Target, a bacterial PepSY domain-containing protein: MRSMHNVKERIMSLLKISRLFAITSLGLVSAAAFADPTCTIEPESSWIPFEQAQQQVEDMGYKIKVFKITKTSCYELYGHDQEGKRVEIYFNPTNMEKVKEEKDG

Starting binder, a nanobody (VHH): QLQLVESGGGLVQAGGSLRLSCTASGSTSSMGWFRQGPGKEREFVAVIRVDNGKTYYVDSVKGRFTISRDNAKNTLYLQMNSLKSEDTAVYYCAAVDSGVYHKVYWGKGTRVTVSS

Co-folded model of the target and the binder:
């Protein structure tokens, strides 16, 4: 009875150590995969309102596929430019300046 | 690389005052203060726009905290008055640089402890 209890606790301790090492390795890989910029430190109350920002993007000549707020305080556009090239653009929501842009071509 | 160096944290009695400072090593478009209390996520405190001086505060600090900036010294201040135990946190300076990518930079933080 007493020895089976001690073996179970030692096995659980070793399993915790193994899982900790595995989690640490996965954490490093996951950190390398996140490349989204942080666009502003200002609260949402100071941003250009979402619908107004969307209209400004359309007025710039983009065709919007997706326009959204990121967890890193950006307005993110997936769409096409006036030449029909695919674009992904992160905007600073306080002034609509481009923070990051990827474009085909 | 934009570097931010905070100072001015410490231990203070409730009802007291502290002034935090943060010096930036380069040009910024906005600067602000965030804080992280024990067991809490980092929260916004105050921000100032460099170009027009416009400020924003979280409601819980309005009327007690004042953010300001000395442009010549490239230094951000947070005057904290009427401190409460709820203001106990590590205070972080943050800034948006004026560079090509408009990156956000963070200081290492300065600890403020408000005792009753």
């Amino acid at each position: 009875m007493r020895s089976m209890h001690n073996v179970k606790e030692r096995i659980m301790s070793l399993l915790k150590i193994s899982r900790l090492f595995a989690i640490t390795s996965l954490g490093l890989v996951s950190a390398a995969a996140f490349a989204d910029p942080t666009c502003t430190i200002e609260p949402e109350s100071s941003w250009i309102p979402f619908e107004q920002a969307q209209q400004q993007v359309e007025d710039m000549g983009y065709k919007i596929k997706v326009f959204k707020i990121t967890k890193t305080s950006c307005y993110e556009l997936y769409g096409h430019d006036q030449e029909g090239k695919r674009v992904e653009i992160y905007f600073n929501p306080t002034n609509m300046e481009k923070v990051k842009e990827e474009k085909d071509g | 690389q934009l570097q931010l160096v905070e100072s001015g944290g410490g231990l203070v009695q409730a009802g007291g005052s502290l002034r935090l400072s943060c010096t930036a090593s380069g040009s910024t478009s906005s600067m602000g203060w965030f804080r992280q209390g024990p067991g809490k996520e980092r929260e916004f405190v105050a921000v100032i726009r460099v170009d027009n001086g416009k400020t924003y505060y979280v409601d819980s600090v309005k009327g007690r905290f004042t953010i300001s900036r000395d442009n010549a010294k490239n230094t951000l201040y947070l005057q904290m008055n009427s401190l409460k135990s709820e203001d106990t946190a590590v205070y972080y300076c943050a800034a948006v640089d004026s560079g090509v990518y408009h990156k956000v930079y963070w200081g290492k933080g300065t600890r403020v402890t408000v005792s009753s």

The site consists mostly of loops. Target Ile41 is surrounded by binder Phe34, Val47, Ala94, Val96 and Val104, while target Pro43 rests against binder Phe44 and Tyr56. Binder Arg49 forms a salt bridge with target Glu42, and binder His102 hydrogen-bonds to target Glu97. Numbering is sequential along each chain and follows no antibody scheme.

All structures and outcomes here are computed, not measured by experiment. Each design is made from, and compared with, the best one so far, called the reference.

## Design 1: Y56A/A95L

When Y56A/A95L is applied, binding is expected to weaken. In the reference, binder Tyr56 lies against target Pro43 and Ser46, and binder Ala95 grazes target Ile41. The variant cannot be placed reliably. Losing the ring may uncover the proline, or leucine may crowd its surroundings, but the two effects cannot be separated.

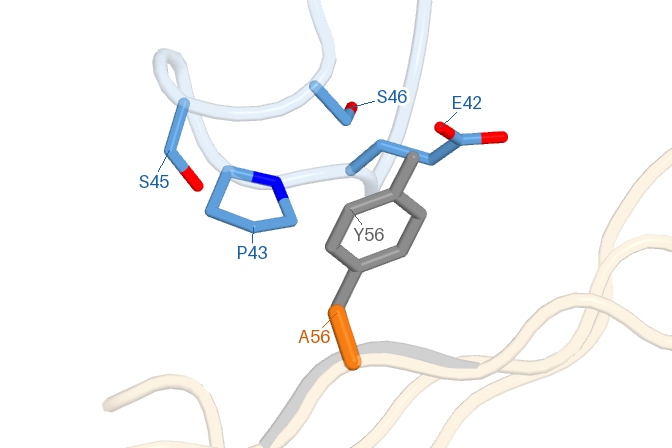
Y56A laid onto the reference pose, with the old side chain gray, the new one orange and target Glu42, Pro43, Ser45 and Ser46 blue. Here and below, any dashes link polar atoms that lie close in one sampled model; the text goes by what most predictions agree on, which may be fewer bonds.

## Design 2: Y101F

When Y101F is introduced into the reference, predicted binding holds steady. Binder Tyr101 only brushes target Val99, and phenylalanine makes no lasting contact. The hydroxyl appears to contribute little, and the change is not kept.

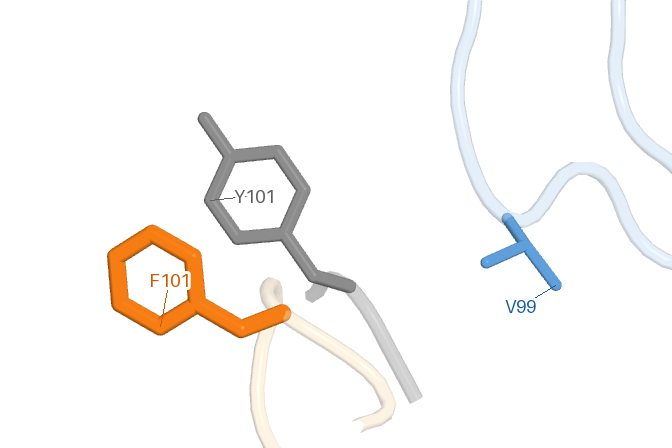
Y101F with target Val99.

## Design 3: S30Y/R49L

Our model estimates that S30Y/R49L greatly diminishes binding. Binder Ser30 sits at the fringe of target Ile41 and Glu42, and binder Arg49 pairs with that glutamate. No dependable pose emerges. Leucine cannot form the salt bridge and tyrosine needs far more room than serine, so either change could be responsible.

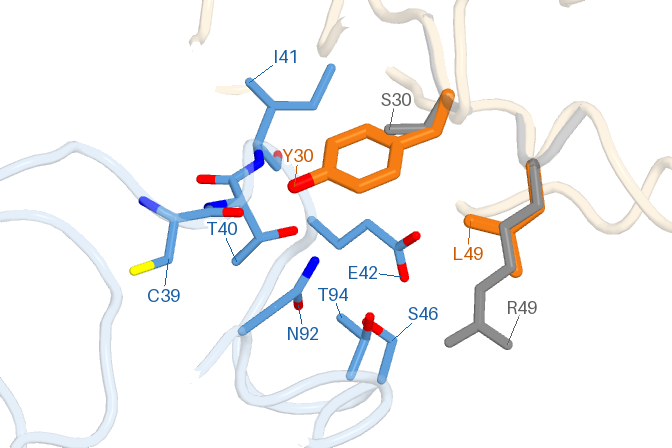
S30Y/R49L laid onto the reference pose, with target residues including Thr40, Ile41, Glu42 and Thr94.

## Design 4: V100Y/V104H

With V100Y/V104H applied, the modelled interaction weakens. Binder Val104 leans on target Thr38 and Ile41, whereas binder Val100 hardly reaches target Val99. The new contacts are uncertain. A polar imidazole may suit the isoleucine less well than valine does, although the added tyrosine could also matter.

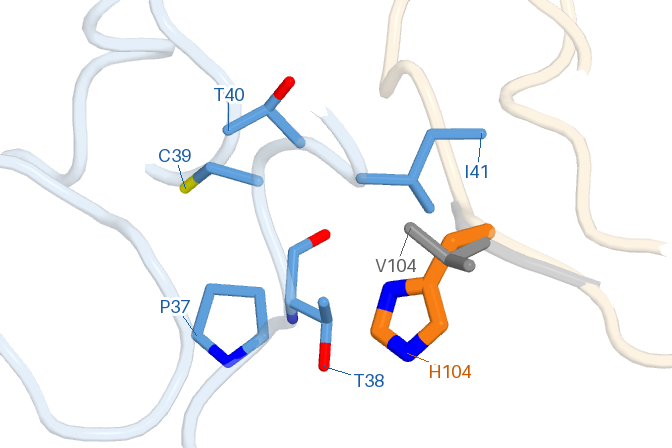
V104H laid onto the reference pose, with target Pro37 through Ile41.

## Design 5: V47L/Y56F

When V47L/Y56F enters the reference, predicted binding declines. Binder Val47 fits against target Ile41 and Glu42, and binder Tyr56 against target Pro43 and Ser46. Both changes are conservative, one lengthening an aliphatic side chain and the other removing a hydroxyl, yet the complex is no longer well defined. This pair alone does not show which is costly.

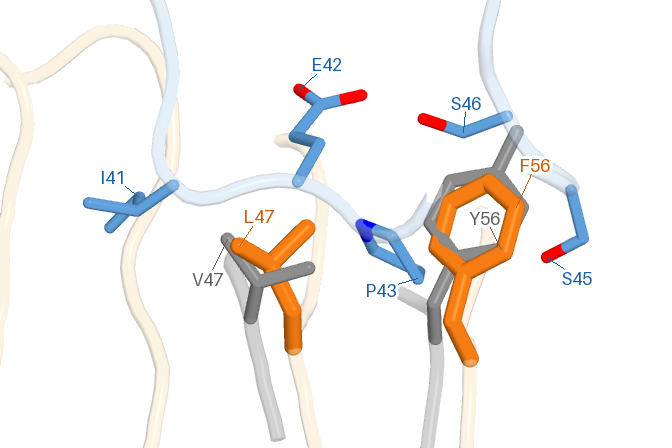
V47L/Y56F with target Ile41, Glu42, Pro43, Ser45 and Ser46.

## Design 6: V96G/Y101R

Our model estimates that V96G/Y101R reduces binding. Binder Val96 helps enclose target Ile41, while binder Tyr101 has only a glancing contact with target Val99. The variant has no trustworthy pose. Glycine removes nonpolar surface and loosens the backbone, a plausible cause, but its effect is not isolated from that of arginine.

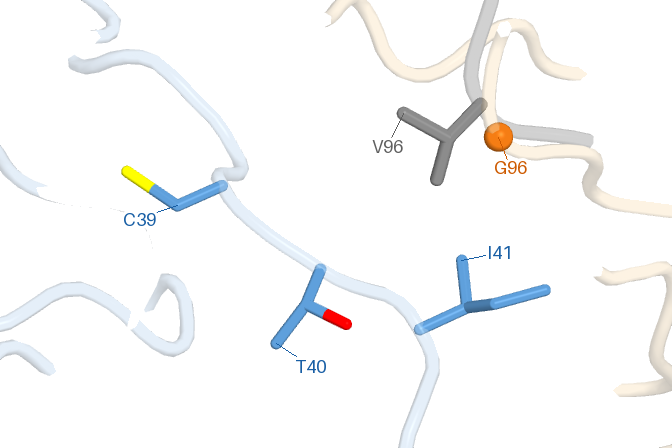
V96G with target Cys39, Thr40 and Ile41.

## Design 7: R49D/V104L

When R49D/V104L is applied, predicted binding should persist about unchanged. Binder Asp49 puts a negative charge near target Glu42 in place of the salt bridge, and binder Leu104 keeps target Thr38 but releases Ile41. The pose shifts: binder Val96 moves from target Ile41 to Thr38, binder Tyr56 gains target Glu42, and binder His102 gains target Pro37.

These contacts may offset the repulsion, suggesting that the salt bridge is not indispensable. The changes are not kept.

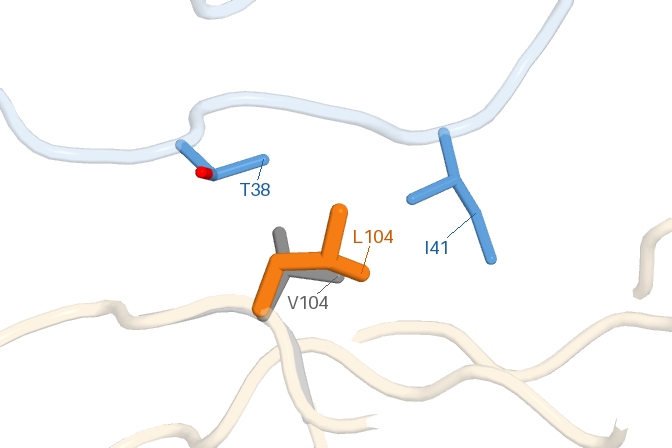
V104L with target Thr38 and Ile41, the old binder laid onto the new pose.

## Design 8: R49F

When R49F is introduced, computed binding declines. The ion pair between binder Arg49 and target Glu42 becomes impossible, and no clear pose is found. Since aspartate is tolerated alongside V104L, lost charge may not be the whole explanation. A hydrophobic group may simply suit this polar spot poorly.

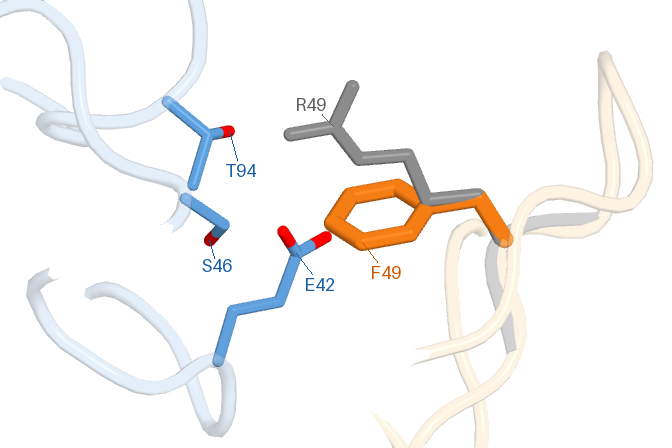
R49F laid onto the reference pose, with target Glu42, Ser46 and Thr94.

## Design 9: V47L

Our model estimates that V47L alone diminishes binding. Binder Val47 touches target Ile41 and Glu42, whereas the leucine variant cannot be positioned with confidence. The space probably favors a compact side chain. This change could account for the decline in design 5 without any cost from Y56F.

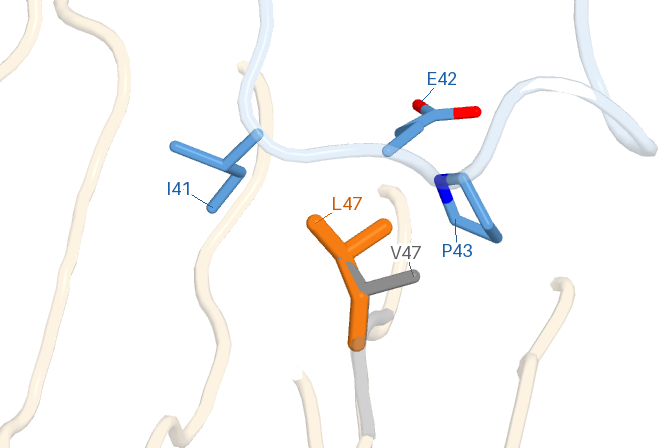
V47L laid onto the reference pose, with target Ile41, Glu42 and Pro43.

## Design 10: Y56L

With Y56L applied, binding is expected to stay about the same. In a shifted pose, binder Leu56 retains the tyrosine's contact with target Pro43 but not that with Ser46. Nonpolar cover for the proline seems to matter more than aromaticity. The reference keeps its tyrosine.

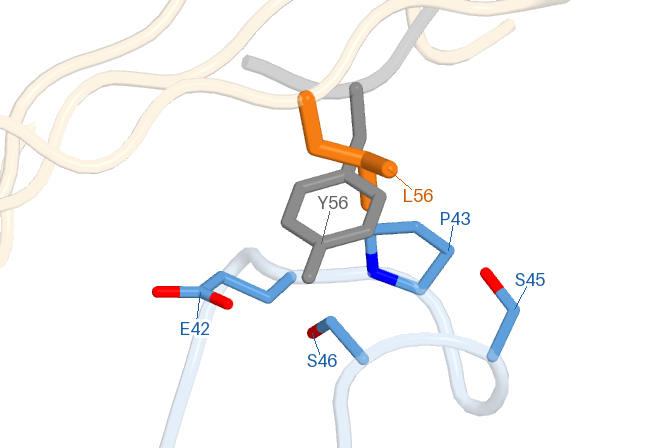
Y56L with target Glu42, Pro43, Ser45 and Ser46.

## Design 11: M31L

When M31L is introduced, predicted binding holds steady. At binder position 31, methionine and leucine both just skim target Ile41, so the exchange alters little at the interface. The starting binder remains the reference.

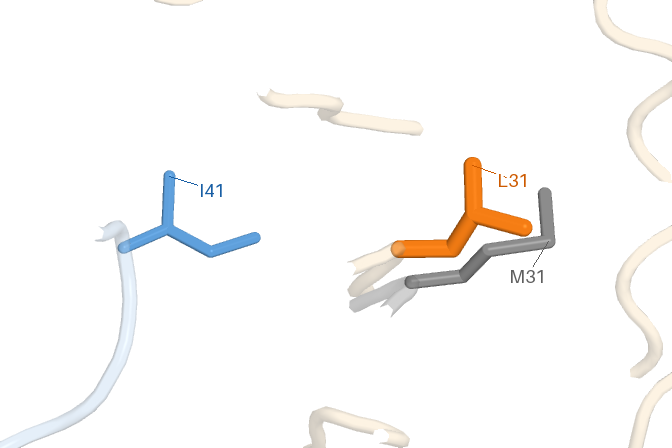
M31L with target Ile41.

## Design 12: S29Y

Our model estimates that S29Y boosts binding. Binder Ser29 has no stable contact, but Tyr29 hydrogen-bonds to target Thr94 and rests against target Asn95. Elsewhere, binder Tyr101 settles onto target Val99 and Lys100, and binder His102 onto target Glu97.

The longer side chain apparently spans a gap that serine cannot, helping to engage this second stretch of the target. This design becomes the reference.

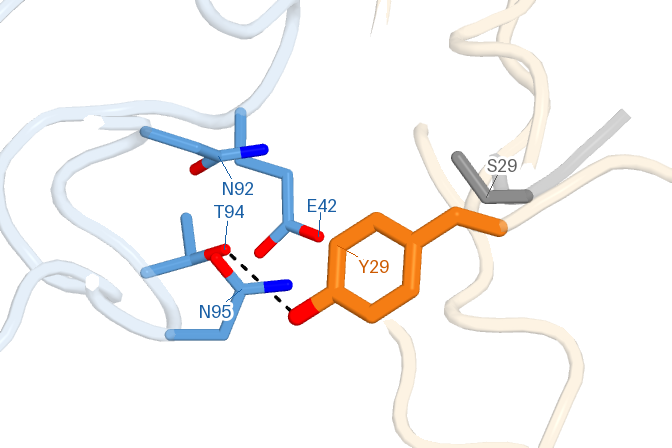
S29Y with target Glu42, Asn92, Thr94 and Asn95.

## Design 13: V47Y/V100W

When V47Y/V100W is applied, predicted binding should weaken sharply. Binder Val47 adjoins target Ile41 and Glu42, while binder Val100 now grazes target Lys98. No reliable pose results. Tyrosine probably overfills a space that already disfavors leucine, though tryptophan may add to the loss.

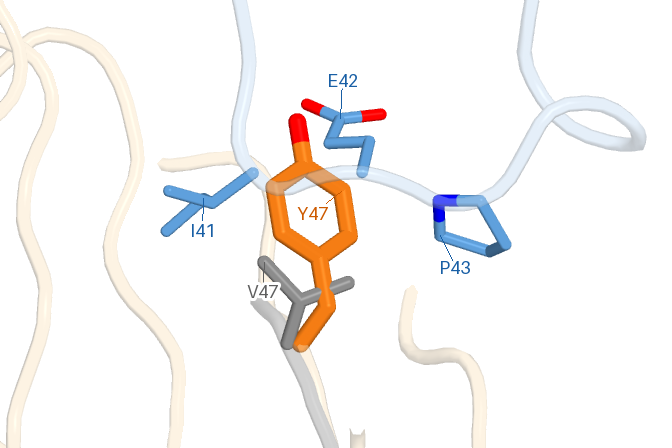
V47Y laid onto the reference pose, with target Ile41, Glu42 and Pro43.

## Design 14: H102R

When H102R is introduced into the reference, modelled binding declines steeply. Binder His102 lies against target Glu97. Although arginine could in principle pair with that carboxylate, the variant finds no convincing pose. The fit of the compact ring may count for more than an opposite charge on a long side chain.

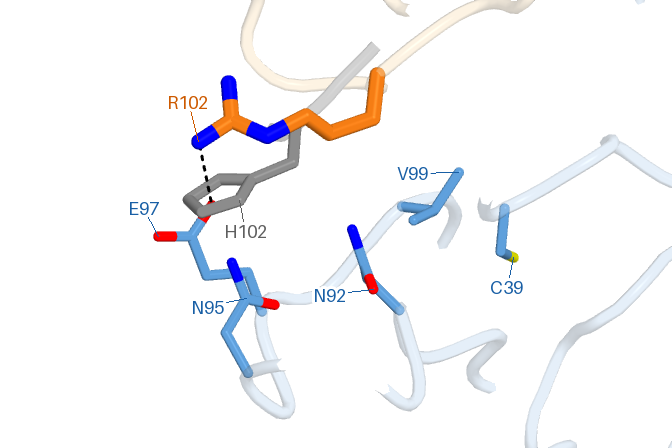
H102R with target Cys39, Asn92, Asn95, Glu97 and Val99.

## Design 15: M31I/V104K

Our model estimates that M31I/V104K improves binding. Binder Ile31, like methionine, only brushes target Ile41. Binder Val104 contacts target Thr38, Thr40 and Ile41, of which Lys104 retains Thr38. As the pose shifts, binder Tyr29 trades target Thr94 and Asn95 for a hydrogen bond to Asn92. Binder Val96 gains target Thr38, binder Ala94 loses target Ile41, and binder Asp51 approaches the like charge of target Glu97.

These mixed contacts do not readily explain the gain, and neither change can be credited alone. Both are carried into the new reference.

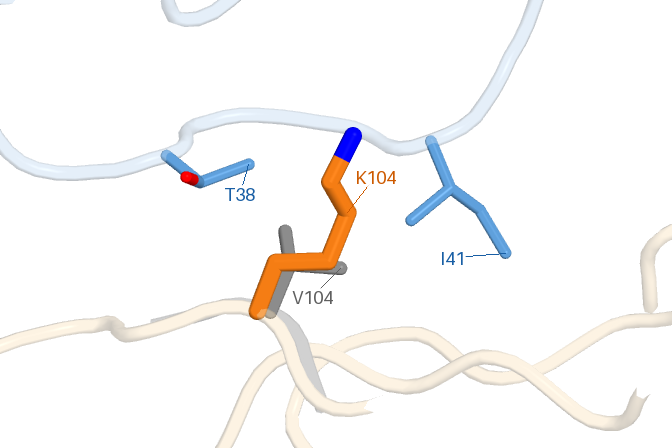
V104K with target Thr38 and Ile41, the old binder laid onto the new pose.

## Design 16: Y29A/Y101R

When Y29A/Y101R is applied, binding is expected to strengthen. Binder Tyr29 hydrogen-bonds to target Asn92 and touches Val99, whereas Ala29 has no persistent contact. Binder Tyr101 lies against the target's Phe34, whereas Arg101 merely skims target Pro37.

The new interactions come from binder Ser30, which nestles against target Thr40 and hydrogen-bonds both to it and to the backbone of target Ile41. A smaller neighbor may let the serine approach, but that effect is not tested separately. Both changes join the reference.

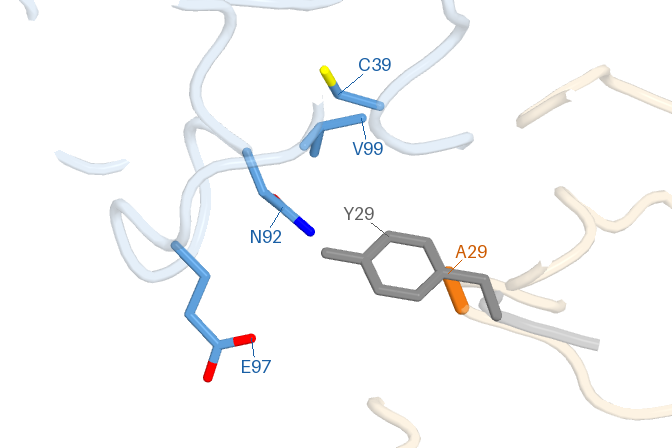
Y29A with target Cys39, Asn92, Glu97 and Val99.

## Design 17: Y56H

When Y56H is introduced, predicted binding falls sharply. Binder His56 preserves the tyrosine's contact with target Ser46, yet binder Ser30 loses its hold on target Thr40 and Ile41. The smaller, more polar ring may alter how the binder sits, although the local contacts do not show how.

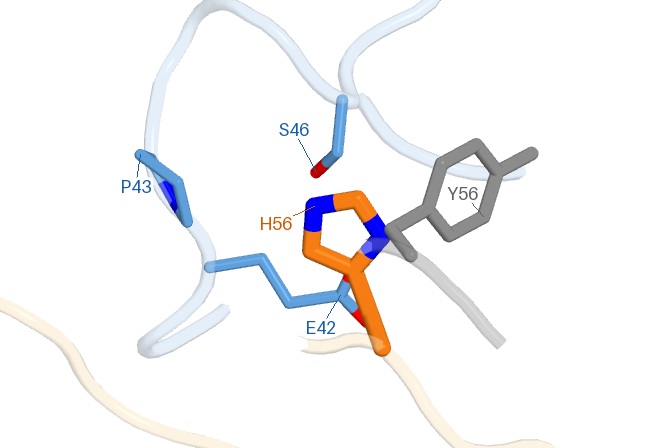
Y56H with target Glu42, Pro43 and Ser46.

## Design 18: V47Y/Y56P

Our model estimates that V47Y/Y56P greatly diminishes binding. In the reference, binder Val47 meets target Ile41 and Glu42, and binder Tyr56 meets target Ser46. The variant's pose is unresolved. Crowding at position 47 is again plausible, and proline may distort the backbone at position 56.

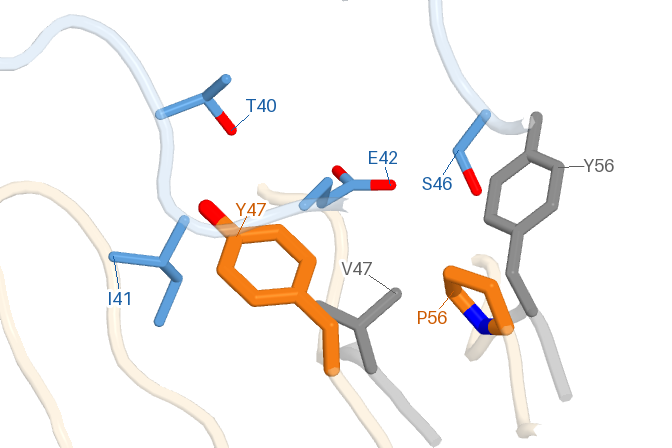
V47Y/Y56P with target Thr40, Ile41, Glu42 and Ser46.

## What the predictions favor

The best overall is design 16, which carries S29A/M31I/Y101R/V104K relative to the start. Its predicted binding is far better than the starting binder's, and its interface is modelled with moderate confidence.

Final sequence: QLQLVESGGGLVQAGGSLRLSCTASGSTASIGWFRQGPGKEREFVAVIRVDNGKTYYVDSVKGRFTISRDNAKNTLYLQMNSLKSEDTAVYYCAAVDSGVRHKKYWGKGTRVTVSS

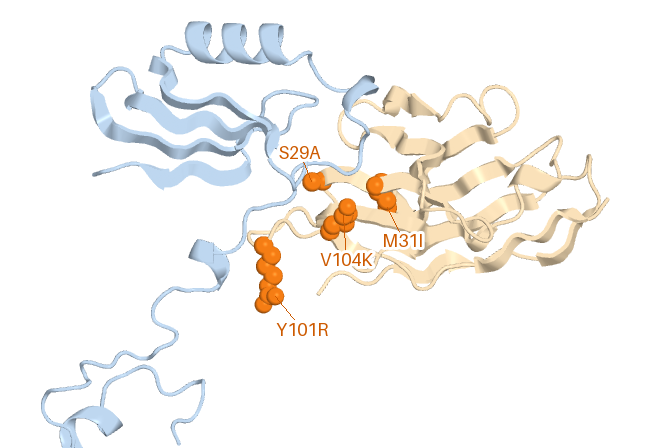
The final complex, with the target pale blue, the binder pale orange and side chains that differ from the start as orange spheres.

The predictions favor a close-fitting, largely nonpolar surface around target Ile41 and Pro43. Binder Phe34, Val47 and, in the final pose, Lys104 meet the isoleucine, binder Phe44 covers the proline, and binder Val96 lies along target Thr38 and Thr40.

Polar contacts surround this core. The small hydroxyl-bearing binder Ser30 bonds to target Thr40 and the Ile41 backbone. Binder Arg49 pairs with target Glu42, touches Thr94 and bonds to the Ser46 backbone. Binder Asp51 bonds to target Asn95 despite nearby Glu97. Binder His102 fits against target Pro37 and Val99 and makes a backbone-to-backbone hydrogen bond with Thr38.

On the binder, the predictions thus favor compact valine at 47, histidine at 102, a polar side chain such as arginine at 49, and tyrosine at 56, where leucine is also tolerated in the starting binder. Ile31 with Lys104, and Ala29 with Arg101, are supported only as pairs. The predictions disfavor larger side chains at 47, hydrophobic ones at 49, histidine at 56 and arginine at 102.